Biochemist: The target is the calponin-homology domain of cortexillin-1 from Dictyostelium discoideum: IVQEKAFTAWVNSVLDKRGEKISDVGKDLSDGVKLIFFLELISSKKFNKKYDFEPKARINMIQNVALALKFLDEELKIKVQGIGSEDFVDNNKKMILGFLWTLYRKYR

The starting minibinder has 91 residues: SRLDEIERRIREAIEEEENEDIRRFLRRLLFRFRRARRFGFRFFFFDADDDDEDDAVDAAADRFLFRFLRYIGDDDDADRFFDAMFRIFLA

The predicted pose of the binder on its target:
């Protein structure tokens, strides 16, 4: 996908501020950890909920992503409908890129 | 106007698209976009926090994108649709 490389570069340009990096935007946001970092950085708002820094089980990954999506909706007031935590955990690249497209339009 | 430009880009994307399945999705996009222009984007894609027409158009685009991406089974077709949507709304 032509846009995959562009969005990977954008995510990395943001994550670089925390010394983080991804290689595959479809897989490397799946456990929610770097997604939370990304949302904090683009918004300049602190994520103040507890989450699992190194989730091993699917349920813990789903919980992380759910907290990230709740933060986006409730704190950042950005509504991204049609995507759920399972899309990230199951590496649904098409839905993940659609999510990033929505954020790019808001923060571009 | 931005709405005139978006509609023109949808028409151009339909004309340029060689994949008949993607062309069908683009025609459905055009139909819904024209109805939203006629009857109001807030009427069809209501967002209580969104008082700006540009924000309403953006929300409609996002909902349309997510609605069709789940139905496109072929990865190459999904990529083509994504790229077309990007060129229409973000170019």

What does the site look like?

Structural biologist: A target helix presents Met95, Leu97, Gly98, Trp101 and Thr102, flanked by positively charged Lys94, Arg105 and Lys106. Nearby are the target's N-terminus and its loop from Lys79 to Ile83. The structures and binding effects I describe may be plausible, but all are computed, not measured.

Biochemist: What does R70F do, in binder helix 3?

Structural biologist: The starting design has no reliable pose, so I can't assign partners to any of its residues. The variant scores below it. Trading a charge for a ring leaves the pose unresolved, with no contacts to explain the drop.

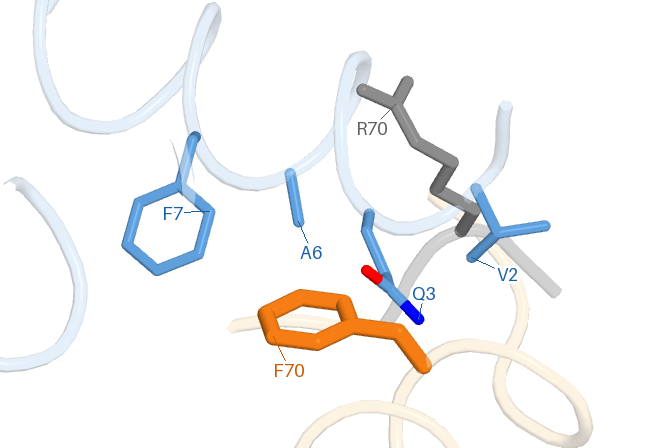
Overlay of R70F near target Val2, Gln3 and Phe7, with the old side chain gray, the new one orange and target residues blue. In every panel, a dashed line is a polar contact in that particular model; the text counts only contacts that most of the models share.

Biochemist: And F82Y with D83G, in helix 4?

Structural biologist: The pair ranks lower than the start, still without a dependable pose. Glycine may weaken the helix, but I can't separate that from the added hydroxyl.

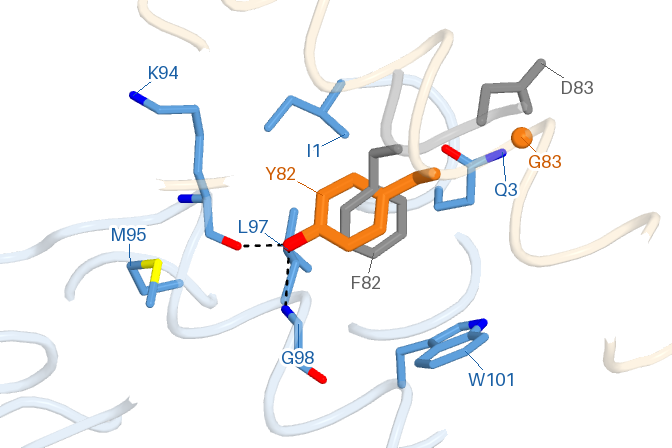
F82Y and D83G, with target residues including Gln3, Leu97 and Trp101.

Biochemist: What about F82Q alone?

Structural biologist: It is predicted to impair binding. Placement stays uncertain, so I can only suggest that the binder benefits from a nonpolar ring here.

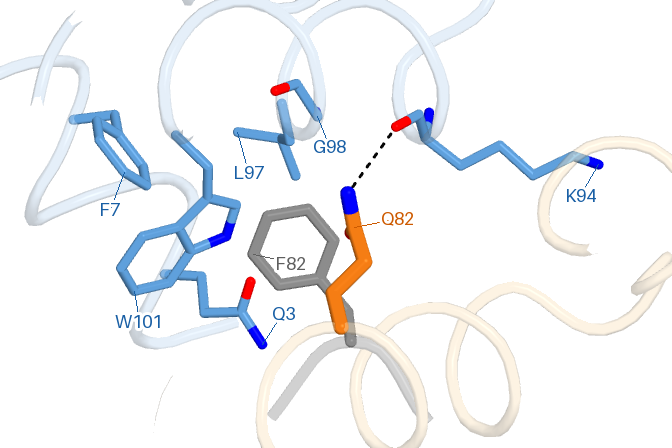
F82Q beside target Phe7, Leu97 and Trp101.

Biochemist: Suppose helix 3 loses two negative charges, through D58G and D62N.

Structural biologist: That variant is inferior by the score and has no clear pose. The acids might suit the target's basic residues, though neither swap is isolated here.

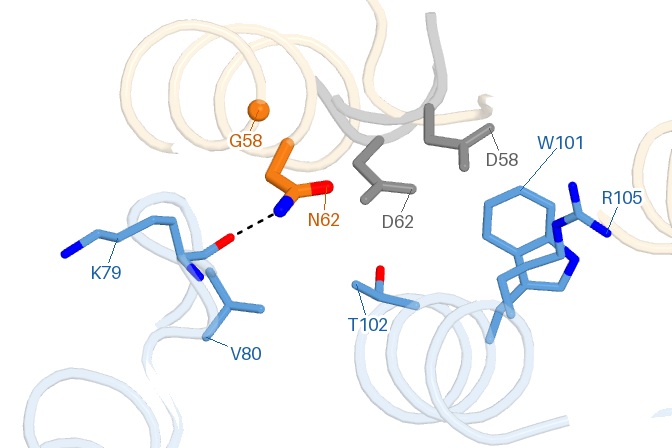
D58G and D62N near target Lys79, Trp101 and Arg105.

Biochemist: How does D47G fare, in a binder loop?

Structural biologist: It is predicted to be tolerated, with the pose still undefined. Perhaps the loop has little need of this side chain. The start remains the incumbent, our best design so far.

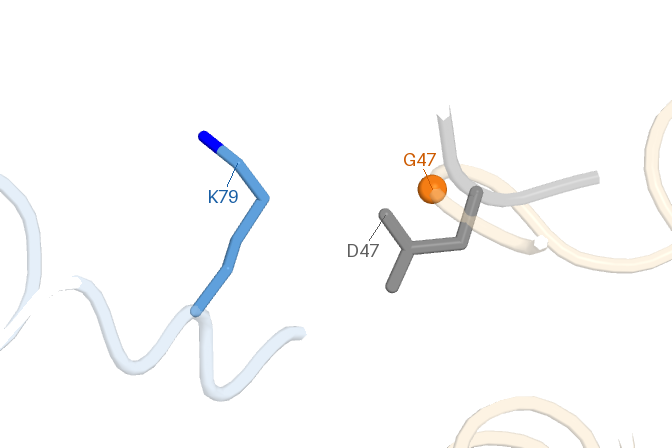
D47G with target Lys79.

Biochemist: And F86P, in helix 4?

Structural biologist: It scores below the incumbent. There are no trustworthy contacts to interpret, but proline lacks a backbone amide hydrogen and may disrupt the helix.

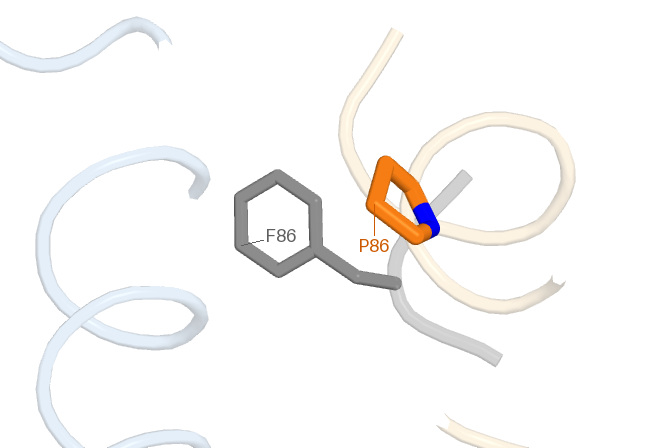
Overlay of F86P, with no target residue close enough to draw.

Biochemist: What happens with F66L, in helix 3?

Structural biologist: Phe66 has no assignable partners. The swap is predicted to improve binding, and this variant becomes the incumbent. A credible pose emerges, with binder Leu66 against target Met95 and Gly98. Glycine leaves a shallow hollow on a helix, which leucine may fit better than a broad ring does.

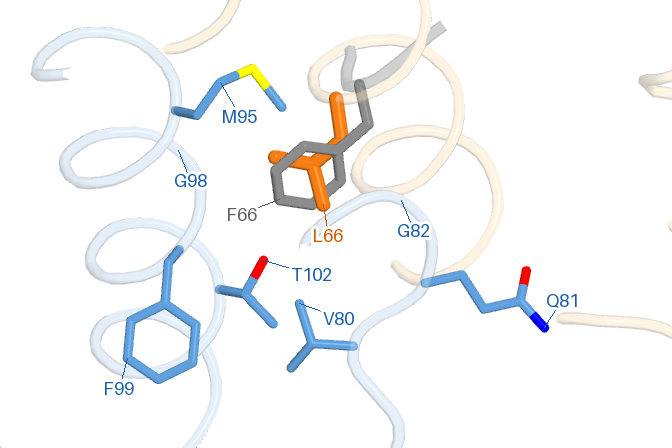
F66L amid target Val80, Met95, Gly98 and Thr102.

Biochemist: With Leu66 carried forward, what about M85F?

Structural biologist: Met85, in binder helix 4, only grazes target Trp101. The variant ranks lower, and its pose becomes uncertain. A rigid ring may not fit where flexible methionine does.

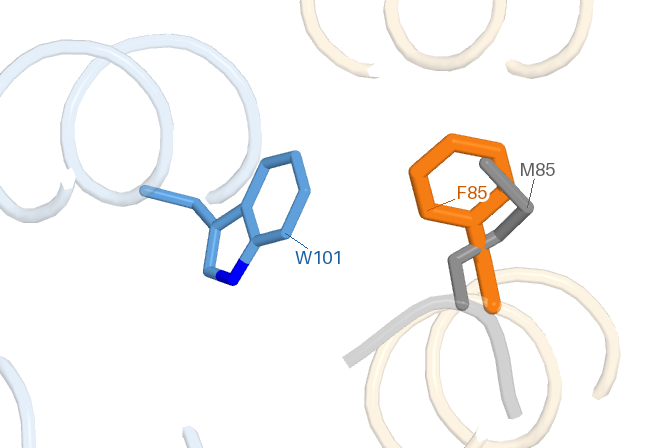
M85F beside target Trp101.

Biochemist: And F46P?

Structural biologist: Binder Phe46 lies in a loop and has no consistent target partner. The variant scores about level, so the incumbent stays. Proline finds no steady partner either, which may explain the indifference, although binder Leu69 loses its contact with target Lys94.

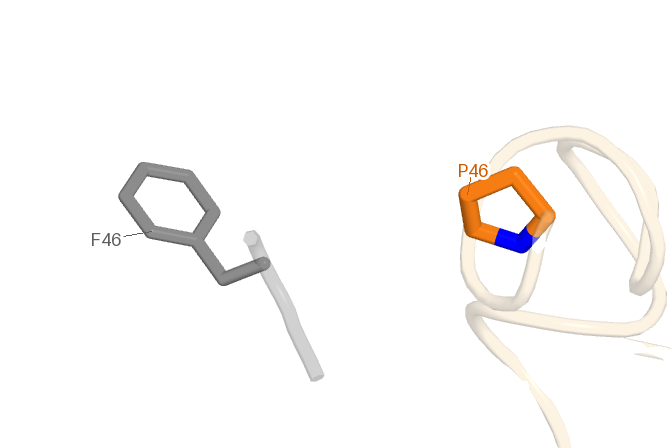
Overlay of F46P, with no target residue within drawing range.

Biochemist: What does D62N do by itself?

Structural biologist: Asp62, in binder helix 3, rests against target Trp101 and Thr102 and forms a salt bridge with Arg105. The swap is predicted to be severely damaging, and no reliable pose survives. Asparagine is similar in size but neutral, which points to the charge as important.

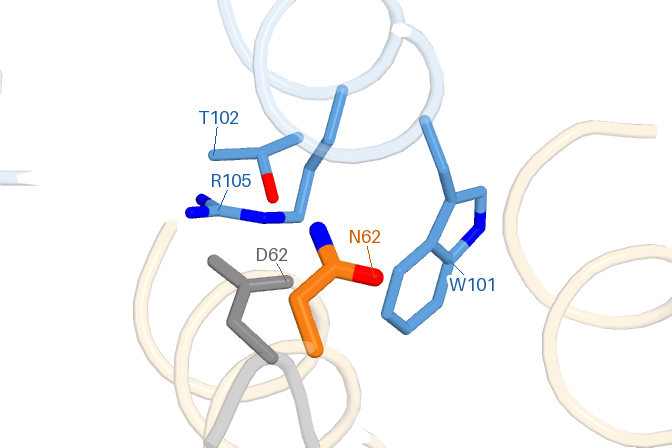
Overlay of D62N with target Trp101, Thr102 and Arg105.

Biochemist: How about L65W together with F86H?

Structural biologist: Binder Leu65, in helix 3, touches target Trp101, while binder Phe86 meets target Gln3 and Trp101. The pair scores far below the incumbent and can't be placed with confidence. A bulky tryptophan could crowd the target's own, but the histidine may also contribute.

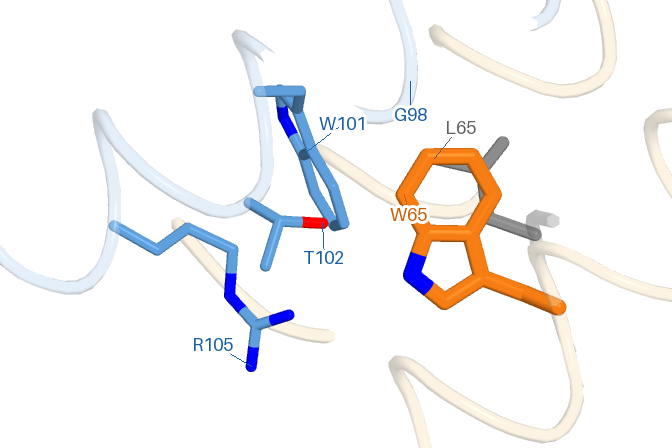
L65W near target Gly98, Trp101 and Thr102.

Biochemist: And F86N alone?

Structural biologist: It removes that same ring from target Gln3 and Trp101. The variant ranks higher and becomes the incumbent. Binder Asn86 hydrogen-bonds to Trp101. Binder Asp62 gains a salt bridge to target Lys106, and binder Leu65 and Leu66 reach target Gly98 and Thr102, respectively. Meanwhile Asp62 leaves Trp101, and binder Phe82 leaves target Phe7. A compact polar group may let the helices reseat, without the backbone penalty of proline.

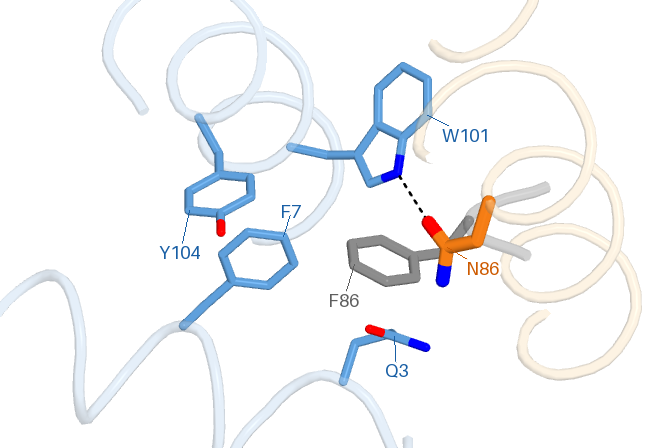
F86N among target Gln3, Phe7, Trp101 and Tyr104.

Biochemist: Keeping Leu66 and Asn86, what does D79V do?

Structural biologist: Asp79, in binder helix 4, lies against target Ile1 and Val2 and hydrogen-bonds to the Val2 backbone. The swap is predicted to impair binding sharply, and the pose is no longer reliable. Valine can't make that side-chain bond and is a poor helix former; either could matter.

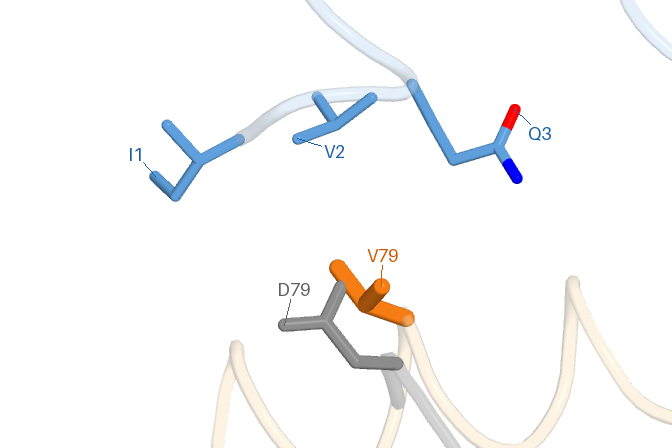
D79V beside target Ile1, Val2 and Gln3.

Biochemist: And L90Y, near the end of that helix?

Structural biologist: Binder Leu90 nestles against target Trp101 and Arg105. Tyrosine ranks far lower, with no convincing pose. Its longer, stiffer side chain may be too much for that space.

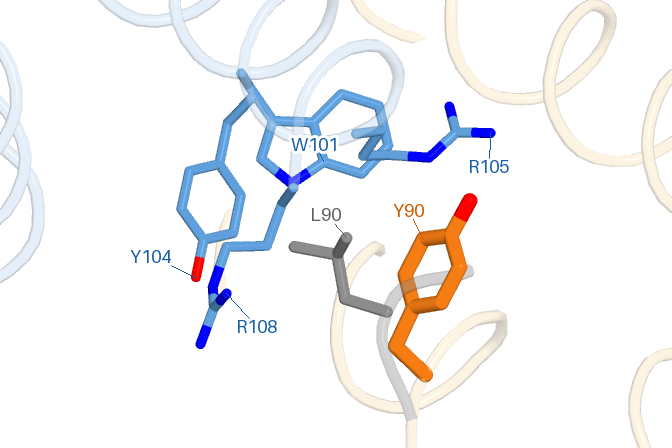
L90Y with target Trp101, Tyr104, Arg105 and Arg108.

Biochemist: What if D47G is combined with L65I?

Structural biologist: Binder Asp47 just brushes target Lys79, and binder Leu65 contacts target Gly98 and Trp101. The variant is far superior by the score, so both swaps enter the incumbent. Gly47 still only skims Lys79, while Ile65 keeps Trp101 but not Gly98. Binder Leu90 gains target Tyr104, and binder Asp62 loses its bridge to target Arg105. Isoleucine's different branching may adjust the packing around Trp101. However, D47G is neutral alone only in the starting background, so it could contribute here.

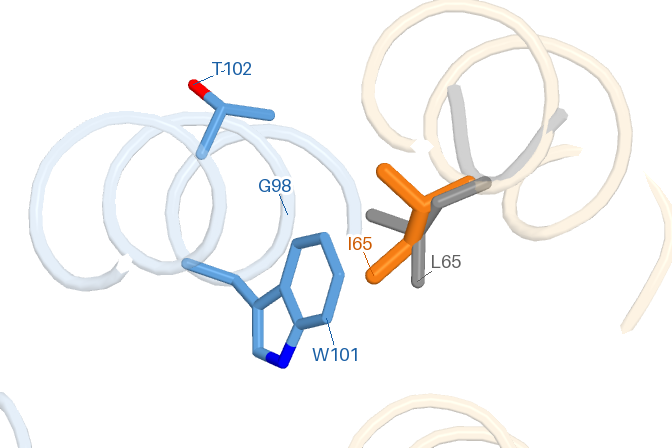
L65I near target Gly98, Trp101 and Thr102.

Biochemist: How does D62N fare in this new background?

Structural biologist: Binder Asp62 now touches target Thr102 and pairs with Lys106. The variant scores far below the incumbent and loses its defined pose. The salt-bridge partner differs, yet the negative charge again appears to matter.

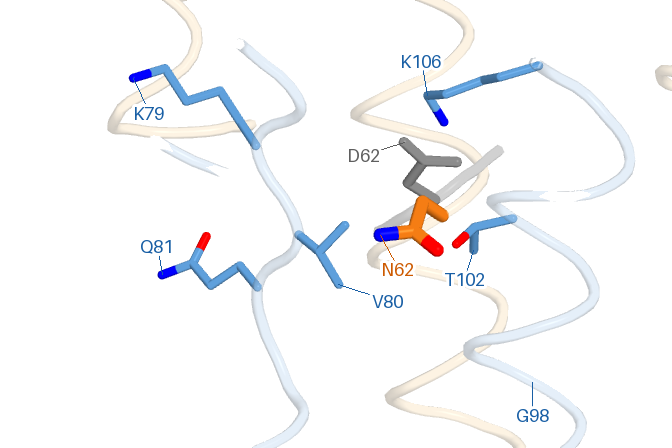
Overlay of D62N with target residues including Lys79, Thr102 and Lys106.

Biochemist: And D62P with F89L?

Structural biologist: Asp62 has those same partners, and Phe89, in binder helix 4, leans on target Trp101. Together the swaps are predicted to be highly damaging, leaving the placement unresolved. Lost charge, a distorted helix and lost aromatic packing are all candidate causes that I can't separate.

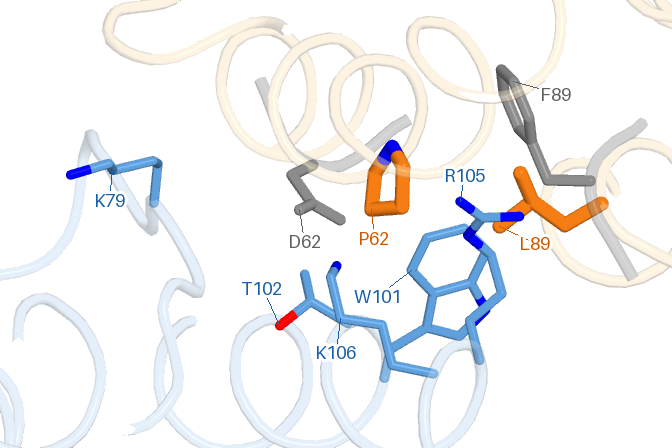
Overlay of D62P and F89L near target Trp101, Thr102, Arg105 and Lys106.

Biochemist: What about R63Y?

Structural biologist: Arg63, in binder helix 3, makes only glancing contact with target Gln81. The swap is predicted to be advantageous and is kept. Tyr63 has no persistent target contact, so direct interactions don't explain the gain. Elsewhere, binder Phe46 and Leu66 pick up target Val80, and binder Ile65 reaches target Gly98. Removing a positive charge near a basic surface may let these residues settle closer.

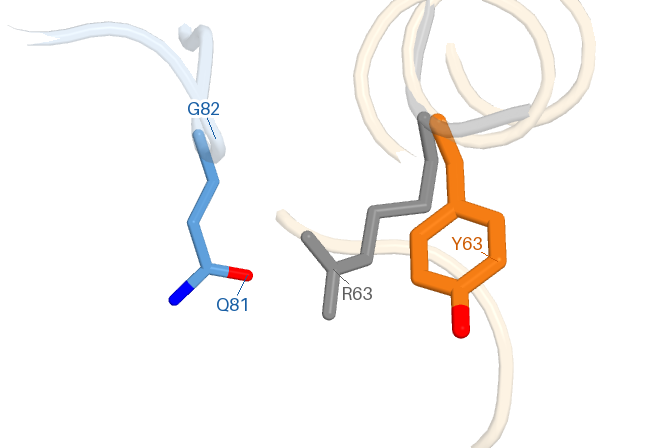
R63Y beside target Gln81 and Gly82.

Biochemist: Which design comes out best overall?

Structural biologist: The one carrying D47G, R63Y, L65I, F66L and F86N, which ranks far higher than the start and has a confidently modelled interface: SRLDEIERRIREAIEEEENEDIRRFLRRLLFRFRRARRFGFRFFFFGADDDDEDDAVDAAADYFILRFLRYIGDDDDADRFFDAMNRIFLA

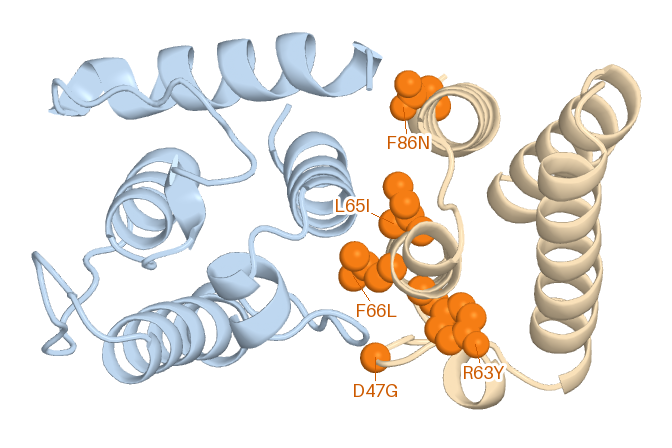
The whole final complex, with the target pale blue, the binder pale orange and side chains that differ from the start as orange spheres.

Biochemist: So what does this target want from a binder?

Structural biologist: The predictions favor a nonpolar face built from binder helices 3 and 4 around target Gly98 and Trp101. Medium-sized aliphatic side chains suit binder positions 65, 66 and 90, alongside the rings of Phe82 and Phe89 and flexible Met85. At binder position 86, they favor a small hydrogen-bonding partner for the target's tryptophan.

Around that core, they favor acids. Binder Asp62 pairs with target Lys106, and binder Asp79 hydrogen-bonds to the backbone of target Val2. The final model also pairs binder Asp58 with target Arg105. Positive charge depends on placement: binder Arg70 bridges to target Asp87, whereas tyrosine is preferred over arginine at binder position 63.

They argue against neutralizing binder Asp62 or Asp79, putting bulky rings at 66, 85 or 90, making position 82 polar, or placing proline in the interface helices.